Researcher: The site features a glycine in a helix, where the lack of a side chain leaves the backbone open to a partner. It belongs to our target, an Spx/MgsR family transcriptional regulator from Idiomarinaceae.

The target sequence is: MSIVVFGIKNCDTVRKALKWLKEHDVDYQFEDLKTVQLAAGTIEHWVNAVGVDILINKRGTTWRKLPDDDKGELTLPRTVHLIQSHPTLLKRPVVVKNGELTVGFNEAEWQERFSA

The starting 70-residue minibinder is: QASPAERREVLRRALEAGRHSEVYRDKLPPGAAEEFTRDFERYAAEKGLPYHEFNMYQFLDQWVARLAAR

Computed backbone of the complex, before any changes:
Amino acid sequence: MSIVVFGIKNCDTVRKALKWLKEHDVDYQFEDLKTVQLAAGTIEHWVNAVGVDILINKRGTTWRKLPDDDKGELTLPRTVHLIQSHPTLLKRPVVVKNGELTVGFNEAEWQERFSA
Amino acid sequence: QASPAERREVLRRALEAGRHSEVYRDKLPPGAAEEFTRDFERYAAEKGLPYHEFNMYQFLDQWVARLAAR
Repeated sequence: MSIVVFGIKNCDTVRKALKWLKEHDVDYQFEDLKTVQLAAGTIEHWVNAVGVDILINKRGTTWRKLPDDDKGELTLPRTVHLIQSHPTLLKRPVVVKNGELTVGFNEAEWQERFSA
Repeated sequence: QASPAERREVLRRALEAGRHSEVYRDKLPPGAAEEFTRDFERYAAEKGLPYHEFNMYQFLDQWVARLAAR
């Protein structure tokens, strides 16, 4: 069984999620989005699994500061470029459990997802 | 640590995804599966990496770049 958590350590939601996993004795690997340099194929998989609307935060400072040329339609090539260049665009945490992906932290949903 | 069978299954799923991938499918030559498997197994063993789809995609990206440079 594999569980990988992608996030930014300074993010309150990510800290809550990691604390929850530890309190429930869930083993996980943490990957820092600011350093991991996600491969294009990883981003493609995530887009195919949940869609760009779930994955990309268009309400944050990172999105607002993008050049207008970068804010067009989020095709797969554009999405790969944006995330690789600006990983803070990703909503977080992204959690992959046995190949299945969720975005965000919800305690009730996580109780069901990680309960034996 | 994943069993040998679990490792093979994760690897098989990653290669199948790569063959259908918009990003990688046109960059994978004939015989790519066998060559990739050998190279990833050596890389993972040397680095002590678990066989996650994430680690395989990260390695695949570098591996495809090396092929293009040959």

How do they meet?

Modeller: The structures and binding effects are all model predictions, so experiments might show something different. That glycine, target Gly41, lies against binder Tyr24 and Tyr57. The binder loop from Ser21 to Tyr24 also reaches target Ala40, Glu44 and Leu76. From the binder's third helix, Phe54 rests on target Phe6, Glu31 and Thr42, while Gln58 and Asp61 meet the target loop around Ala39.

Researcher: Is the E22M/D61V mutant a gain or a loss for binding?

Modeller: A large predicted loss. Binder Glu22 has a backbone hydrogen bond with target Glu44 and leans on Leu76, while binder Asp61 sits against target Ala39. Methionine would remove the like-charge pairing with Glu44, yet the mutant has no reliable placement, and either change could be responsible. The starting design remains the incumbent.

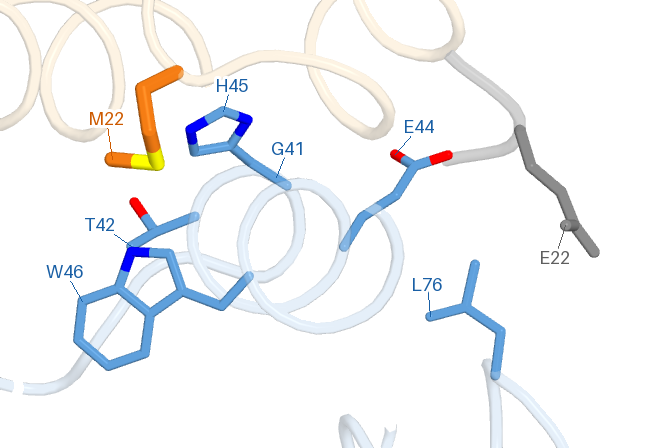
E22M is laid onto the incumbent's pose near target Glu44, His45 and Leu76, with the old side chain gray, the new one orange and target residues blue. In every panel, a dashed line is a polar contact in that particular model; the description keeps to bonds found in a majority of the models.

Researcher: How would you classify the effect of F54D/Q58I on affinity: enhancing, neutral or detrimental?

Modeller: Strongly detrimental in the prediction, with no dependable pose. Aspartate puts a negative charge where binder Phe54 meets target Phe6 and acidic Glu31. Isoleucine cannot reproduce the hydrogen bonds from binder Gln58 to target Thr42 and the backbone of Gln37 and Ala39. Both are plausible costs.

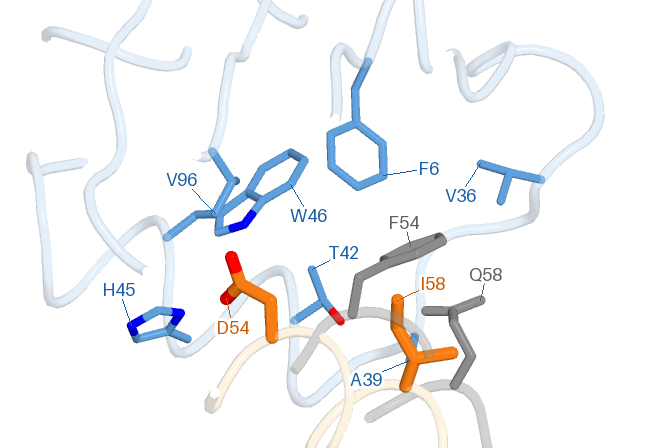
F54D/Q58I is shown with target Phe6, Val36, Ala39 and Thr42.

Researcher: Before I put Y24F/D61E on the order sheet, does it hurt binding?

Modeller: Yes, predicted binding suffers, and the docking becomes uncertain. Phenylalanine lacks the hydroxyl with which binder Tyr24 probably bonds to the backbone of target Gly41. Glutamate keeps the charge of binder Asp61 but needs more room beside target Ala39. Their effects cannot be separated here.

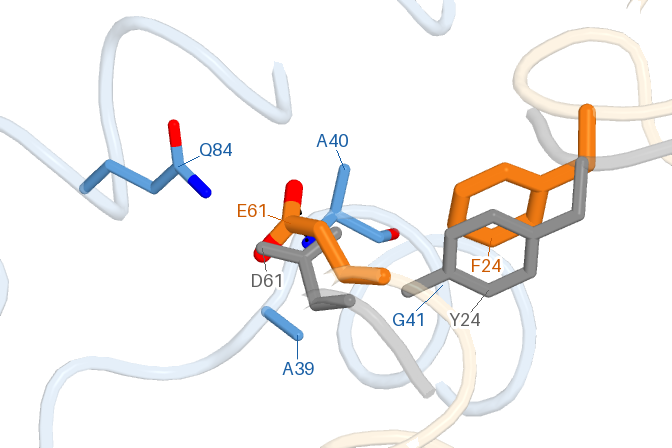
Y24F/D61E is shown with target Ala39, Ala40 and Gly41.

Researcher: What do you predict for complex formation with S21Y/Y57L?

Modeller: It is predicted to be heavily disfavoured, without a trustworthy arrangement of the chains. Binder Ser21 hydrogen-bonds to target Glu44, and a bulky tyrosine may not fit there. Leucine meanwhile replaces the binder ring lying on target Gly41. This pair alone cannot tell us which matters.

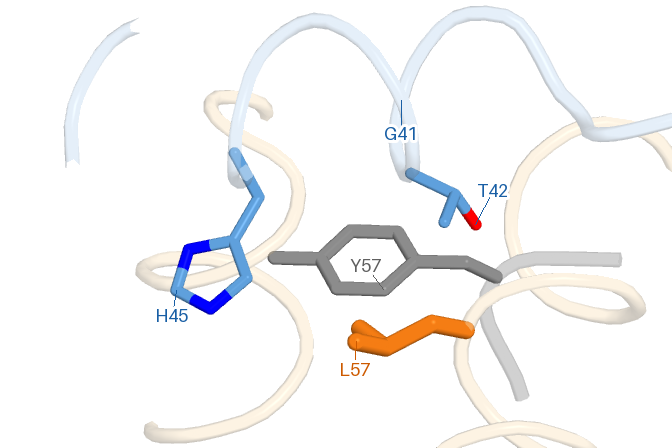
Y57L is shown with target Gly41, Thr42 and His45.

Researcher: Could Q58T/D61T cost the binder some of its grip?

Modeller: Yes, the modelled grip loosens sharply, and no clear pose emerges. Binder Gln58 and Asp61 both lie against target Ala39. Threonine is polar, but probably too short to span glutamine's hydrogen bonds, and two side chains branching near the backbone may also strain the helix.

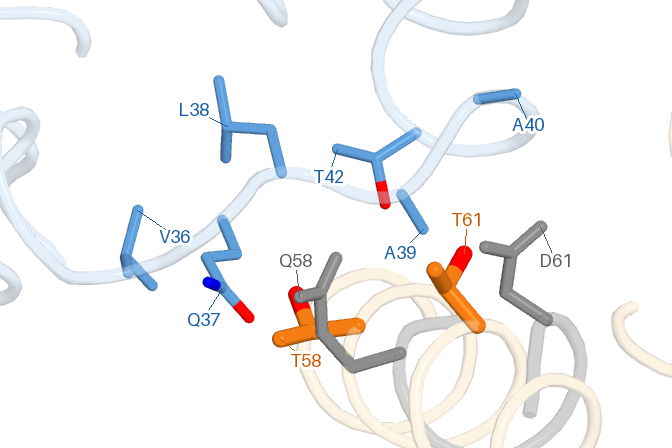
Q58T/D61T is shown with target Gln37, Leu38, Ala39 and Thr42.

Researcher: In your view, is S21T/F54K a gain or a loss?

Modeller: A large computed loss, with the binder's position unresolved. Threonine keeps a hydroxyl but adds a methyl where binder Ser21 bonds to target Glu44. Lysine might pair with target Glu31, but gives up the flat ring that binder Phe54 lays against target Phe6. Either could disturb the fit.

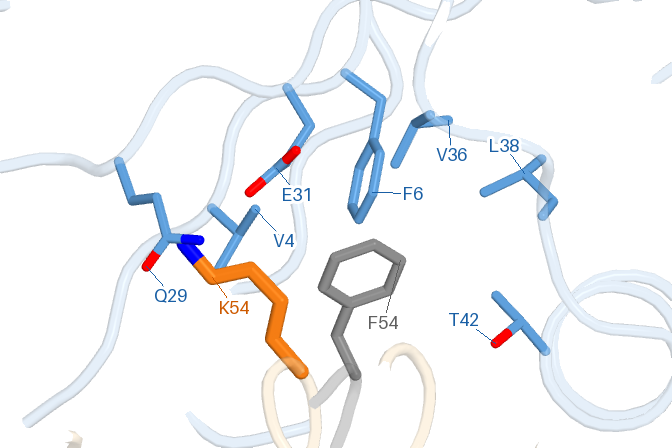
F54K is laid onto the incumbent's pose near target Phe6, Glu31 and Thr42.

Researcher: Is Y24Q enhancing, neutral or detrimental?

Modeller: Highly detrimental to predicted affinity. Binder Tyr24 both covers target Gly41 and hydrogen-bonds to its backbone, whereas the mutant finds no convincing pose. Glutamine can form hydrogen bonds too, so I infer that tyrosine's reach and flat face matter over this glycine.

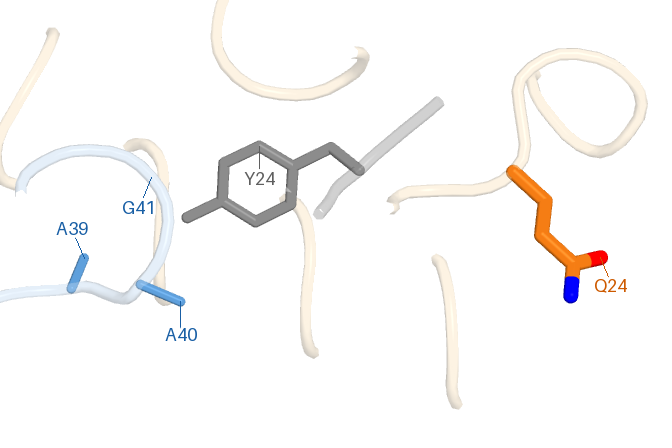
Y24Q is laid onto the incumbent's pose near target Ala39, Ala40 and Gly41.

Researcher: Before I order G18A/H52I, does it hurt binding?

Modeller: No, it is predicted to help greatly, and this mutant becomes the incumbent. Binder His52 rests on target Ser2, while Ile52 only grazes Ser2 and Val4. Binder position 18 has no lasting target contact either way, so the contacts don't explain the gain. Alanine may steady the first helix, but neither change can take the credit alone.

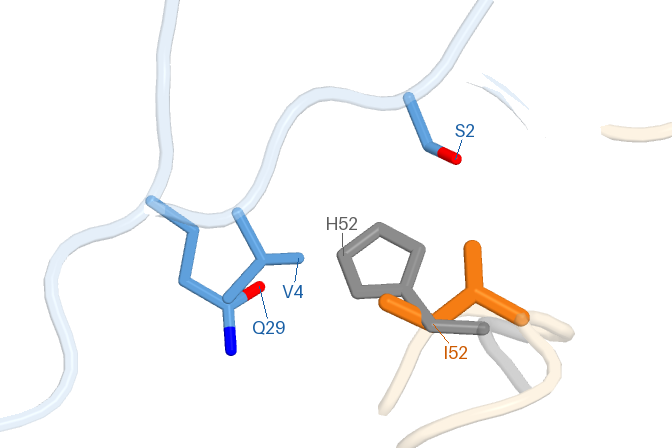
H52I is shown with target Ser2, Val4 and Gln29.

Researcher: How should Y57F/Q58A affect complex formation?

Modeller: It is predicted to be strongly disfavoured. In the incumbent, binder Tyr57 contacts target Gly41, Thr42 and His45, but phenylalanine keeps only Gly41. Binder Ala58 loses glutamine's hydrogen bonds and merely brushes target Ala39. Binder Phe54 also loses target Thr42, suggesting that the helix sits less snugly.

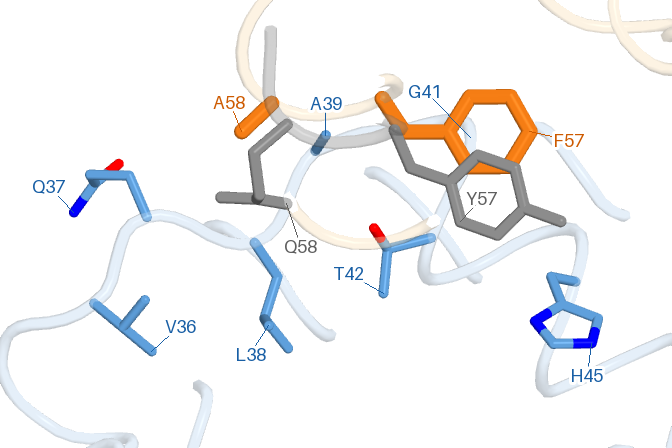
Y57F/Q58A is shown with target Gln37, Ala39, Gly41, Thr42 and His45.

Researcher: Could V23A/E53L weaken the grip?

Modeller: No, the modelled grip tightens, and both changes join the incumbent. Binder Val23 presses on target Ala40 and Glu44, whereas Ala23 has a backbone hydrogen bond with Glu44, perhaps because a smaller side chain lets the loop approach. Binder position 53 trades a faint contact with target Gly99 for one with His45. The individual contributions are unknown.

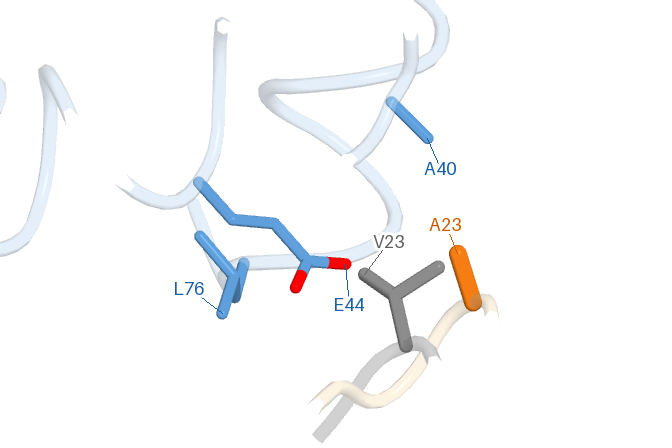
V23A is shown with target Ala40, Glu44 and Leu76.

Researcher: Is D61V by itself a gain or a loss?

Modeller: A large predicted loss. Binder Asp61 lies against target Ala39, and with valine the complex has no reliable geometry. A hydrophobic residue might seem suited to an alanine neighbour, so that contact explains little. Aspartate's shape or polarity may matter, which would fit the paired mutants carrying glutamate or threonine here.

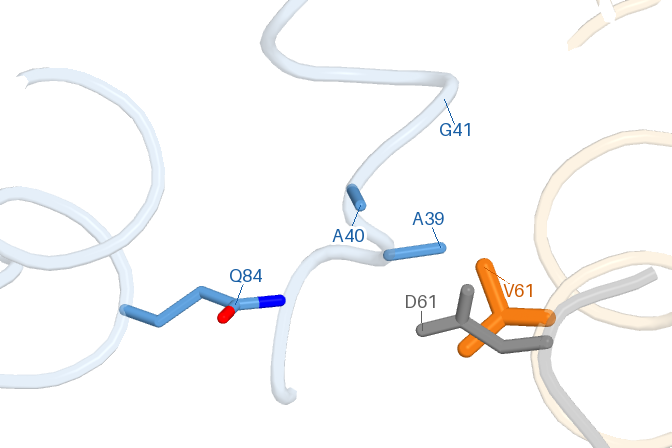
D61V is laid onto the incumbent's pose near target Ala39, Ala40 and Gln84.

Researcher: How would you classify F54N for affinity?

Modeller: As severely detrimental, by prediction. The incumbent's Phe54 nestles against target Phe6, Glu31 and Val36. With asparagine the binder shifts, and Asn54 bonds to the backbone of target Ser2, Asn98 and Gly99 while touching Val4, Val96 and Lys97. Binder Glu22 also comes near the like charge of target Glu44. The new hydrogen bonds apparently cannot replace the aromatic fit.

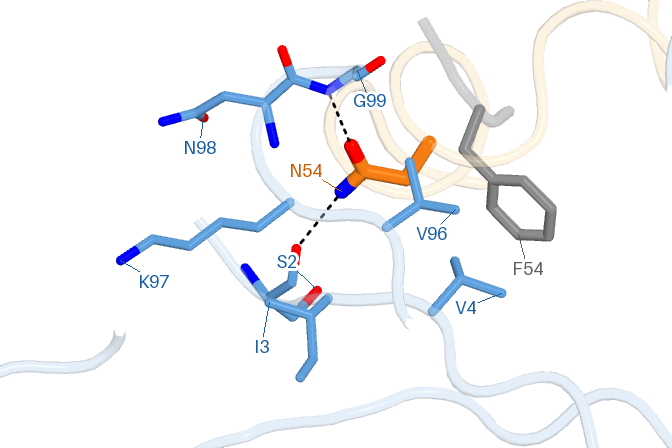
F54N is shown near target Ser2, Val4, Asn98 and Gly99, with the old binder laid onto the new pose.

Researcher: Before F54D/Y57F goes on the order sheet, does it hurt binding?

Modeller: Yes, computed binding suffers badly, with no credible pose. Binder position 54 again loses its ring and brings a negative charge toward target Glu31. Binder Tyr57, against target Gly41, Thr42 and His45, loses its hydroxyl. F54N makes me suspect the aspartate, though that does not clear Y57F.

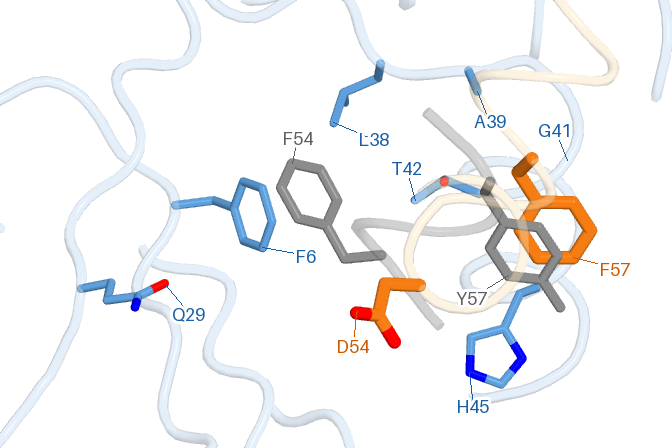
F54D/Y57F is shown with target Phe6, Gly41, Thr42 and His45.

Researcher: What does Y57L alone do to complex formation?

Modeller: It is predicted to favour it, and the change is carried forward. Binder Leu57 contacts target Gly41, Thr42 and His45, as tyrosine does. In addition, binder Arg13 now hydrogen-bonds to the backbone of target Asn98 and Gly99, and binder Leu53 settles against target His45. The smaller side chain may allow closer seating. That casts suspicion on S21Y in the earlier pair, although the surrounding sequence differs.

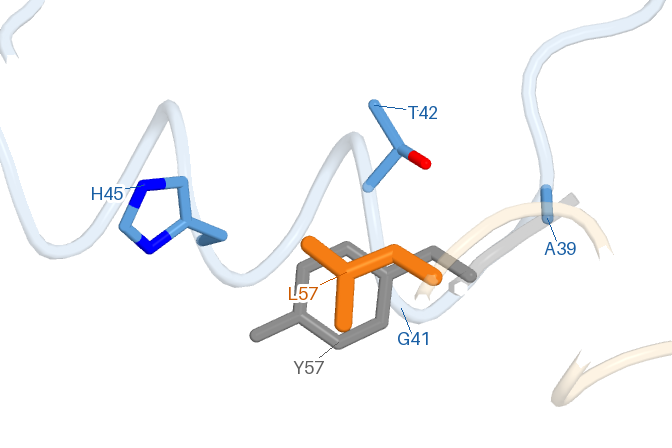
Y57L is shown with target Ala39, Gly41, Thr42 and His45.

Researcher: Could P50R cost the binder some grip?

Modeller: Yes, the predicted grip loosens greatly, and the placement becomes unreliable. Binder Pro50 has no persistent target contact, so no lost contact accounts for this. Proline may help shape the loop before the third helix in this sequence.

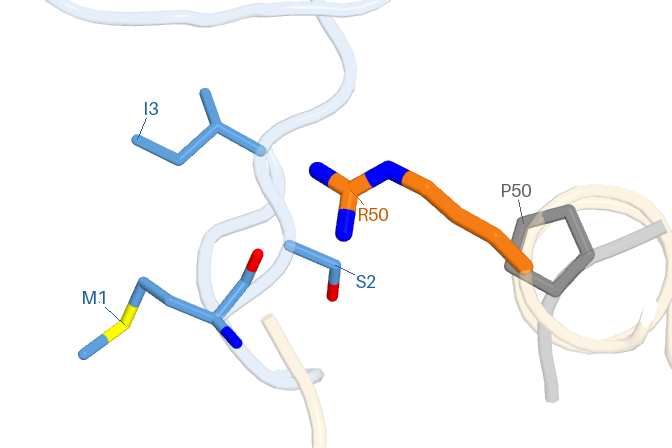
P50R is laid onto the incumbent's pose near target Met1, Ser2 and Ile3.

Researcher: Would you call K47R/P50R a gain or a loss?

Modeller: A predicted loss. Binder position 47, in the second helix, makes no steady contact as lysine or arginine. Binder Arg50, unlike proline, skims target Asp27 and Gln29, but such light contacts don't explain the decline.

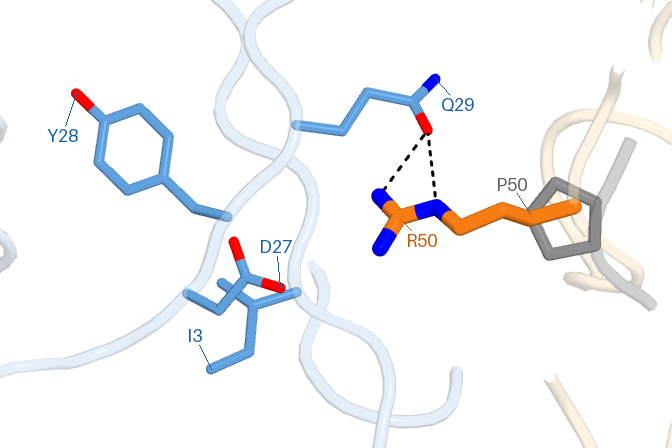
P50R is shown with target Ile3, Asp27, Tyr28 and Gln29.

Researcher: Is P50R/M56A enhancing, neutral or detrimental?

Modeller: About neutral for predicted affinity, so the incumbent stays. Binder Arg50 gains glancing contacts with target Met1, Ser2, Ile3 and Gln29, while binder position 56 has no stable contact before or after. M56A seems to offset the cost of P50R, perhaps within the binder's own fold, so the need for proline depends on context.

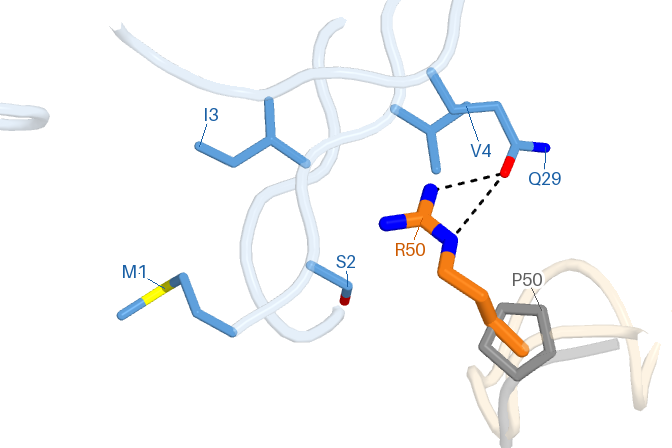
P50R is shown with target Met1, Ser2, Ile3 and Gln29.

Researcher: Which design comes out best overall?

Modeller: The one carrying G18A/V23A/H52I/E53L/Y57L. It is predicted to bind far better than the start, with a confidently modelled interface.

Its sequence is: QASPAERREVLRRALEAARHSEAYRDKLPPGAAEEFTRDFERYAAEKGLPYILFNMLQFLDQWVARLAAR

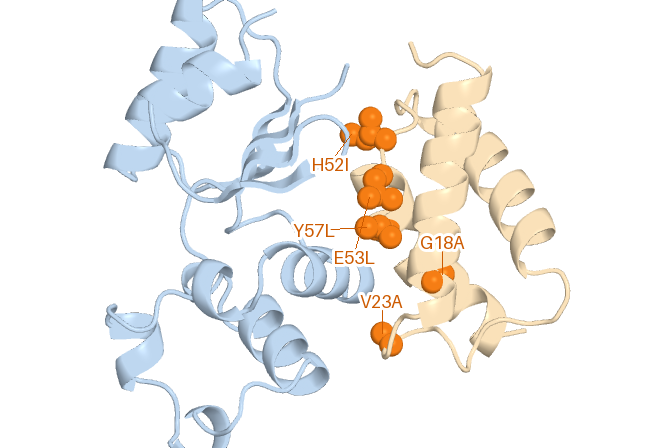
The whole final complex is shown with the target pale blue, the binder pale orange and the side chains that differ from the start as orange spheres.

Researcher: What does this target want from a binder?

Modeller: The predictions favour two aromatic anchors on the binder: Phe54 against target Phe6, Glu31 and Thr42, and Tyr24 covering target Gly41 and bonding to its backbone. They also favour a compact hydrophobic Leu57 against the target helix, and Asp61 beside target Ala39. Each has support from a single change.

Paired changes suggest keeping binder Gln58, long and polar enough to bond to target Gln37, Ala39 and Thr42, and small residues at binder positions 21 and 23 beside target Glu44. Binder Ala18, Ile52 and Leu53 likewise have support only from pairs. Binder Arg13 adds bonds to target Asn98 and Gly99, though no mutant tests it.

The predictions disfavour replacing either aromatic anchor with a nonaromatic polar residue, putting valine at binder position 61, or exchanging binder Pro50 for arginine on its own. Every mutant that shortens Gln58 also fares poorly. They favour keeping the anchors and hydrogen bonds while adjusting the side chains around them.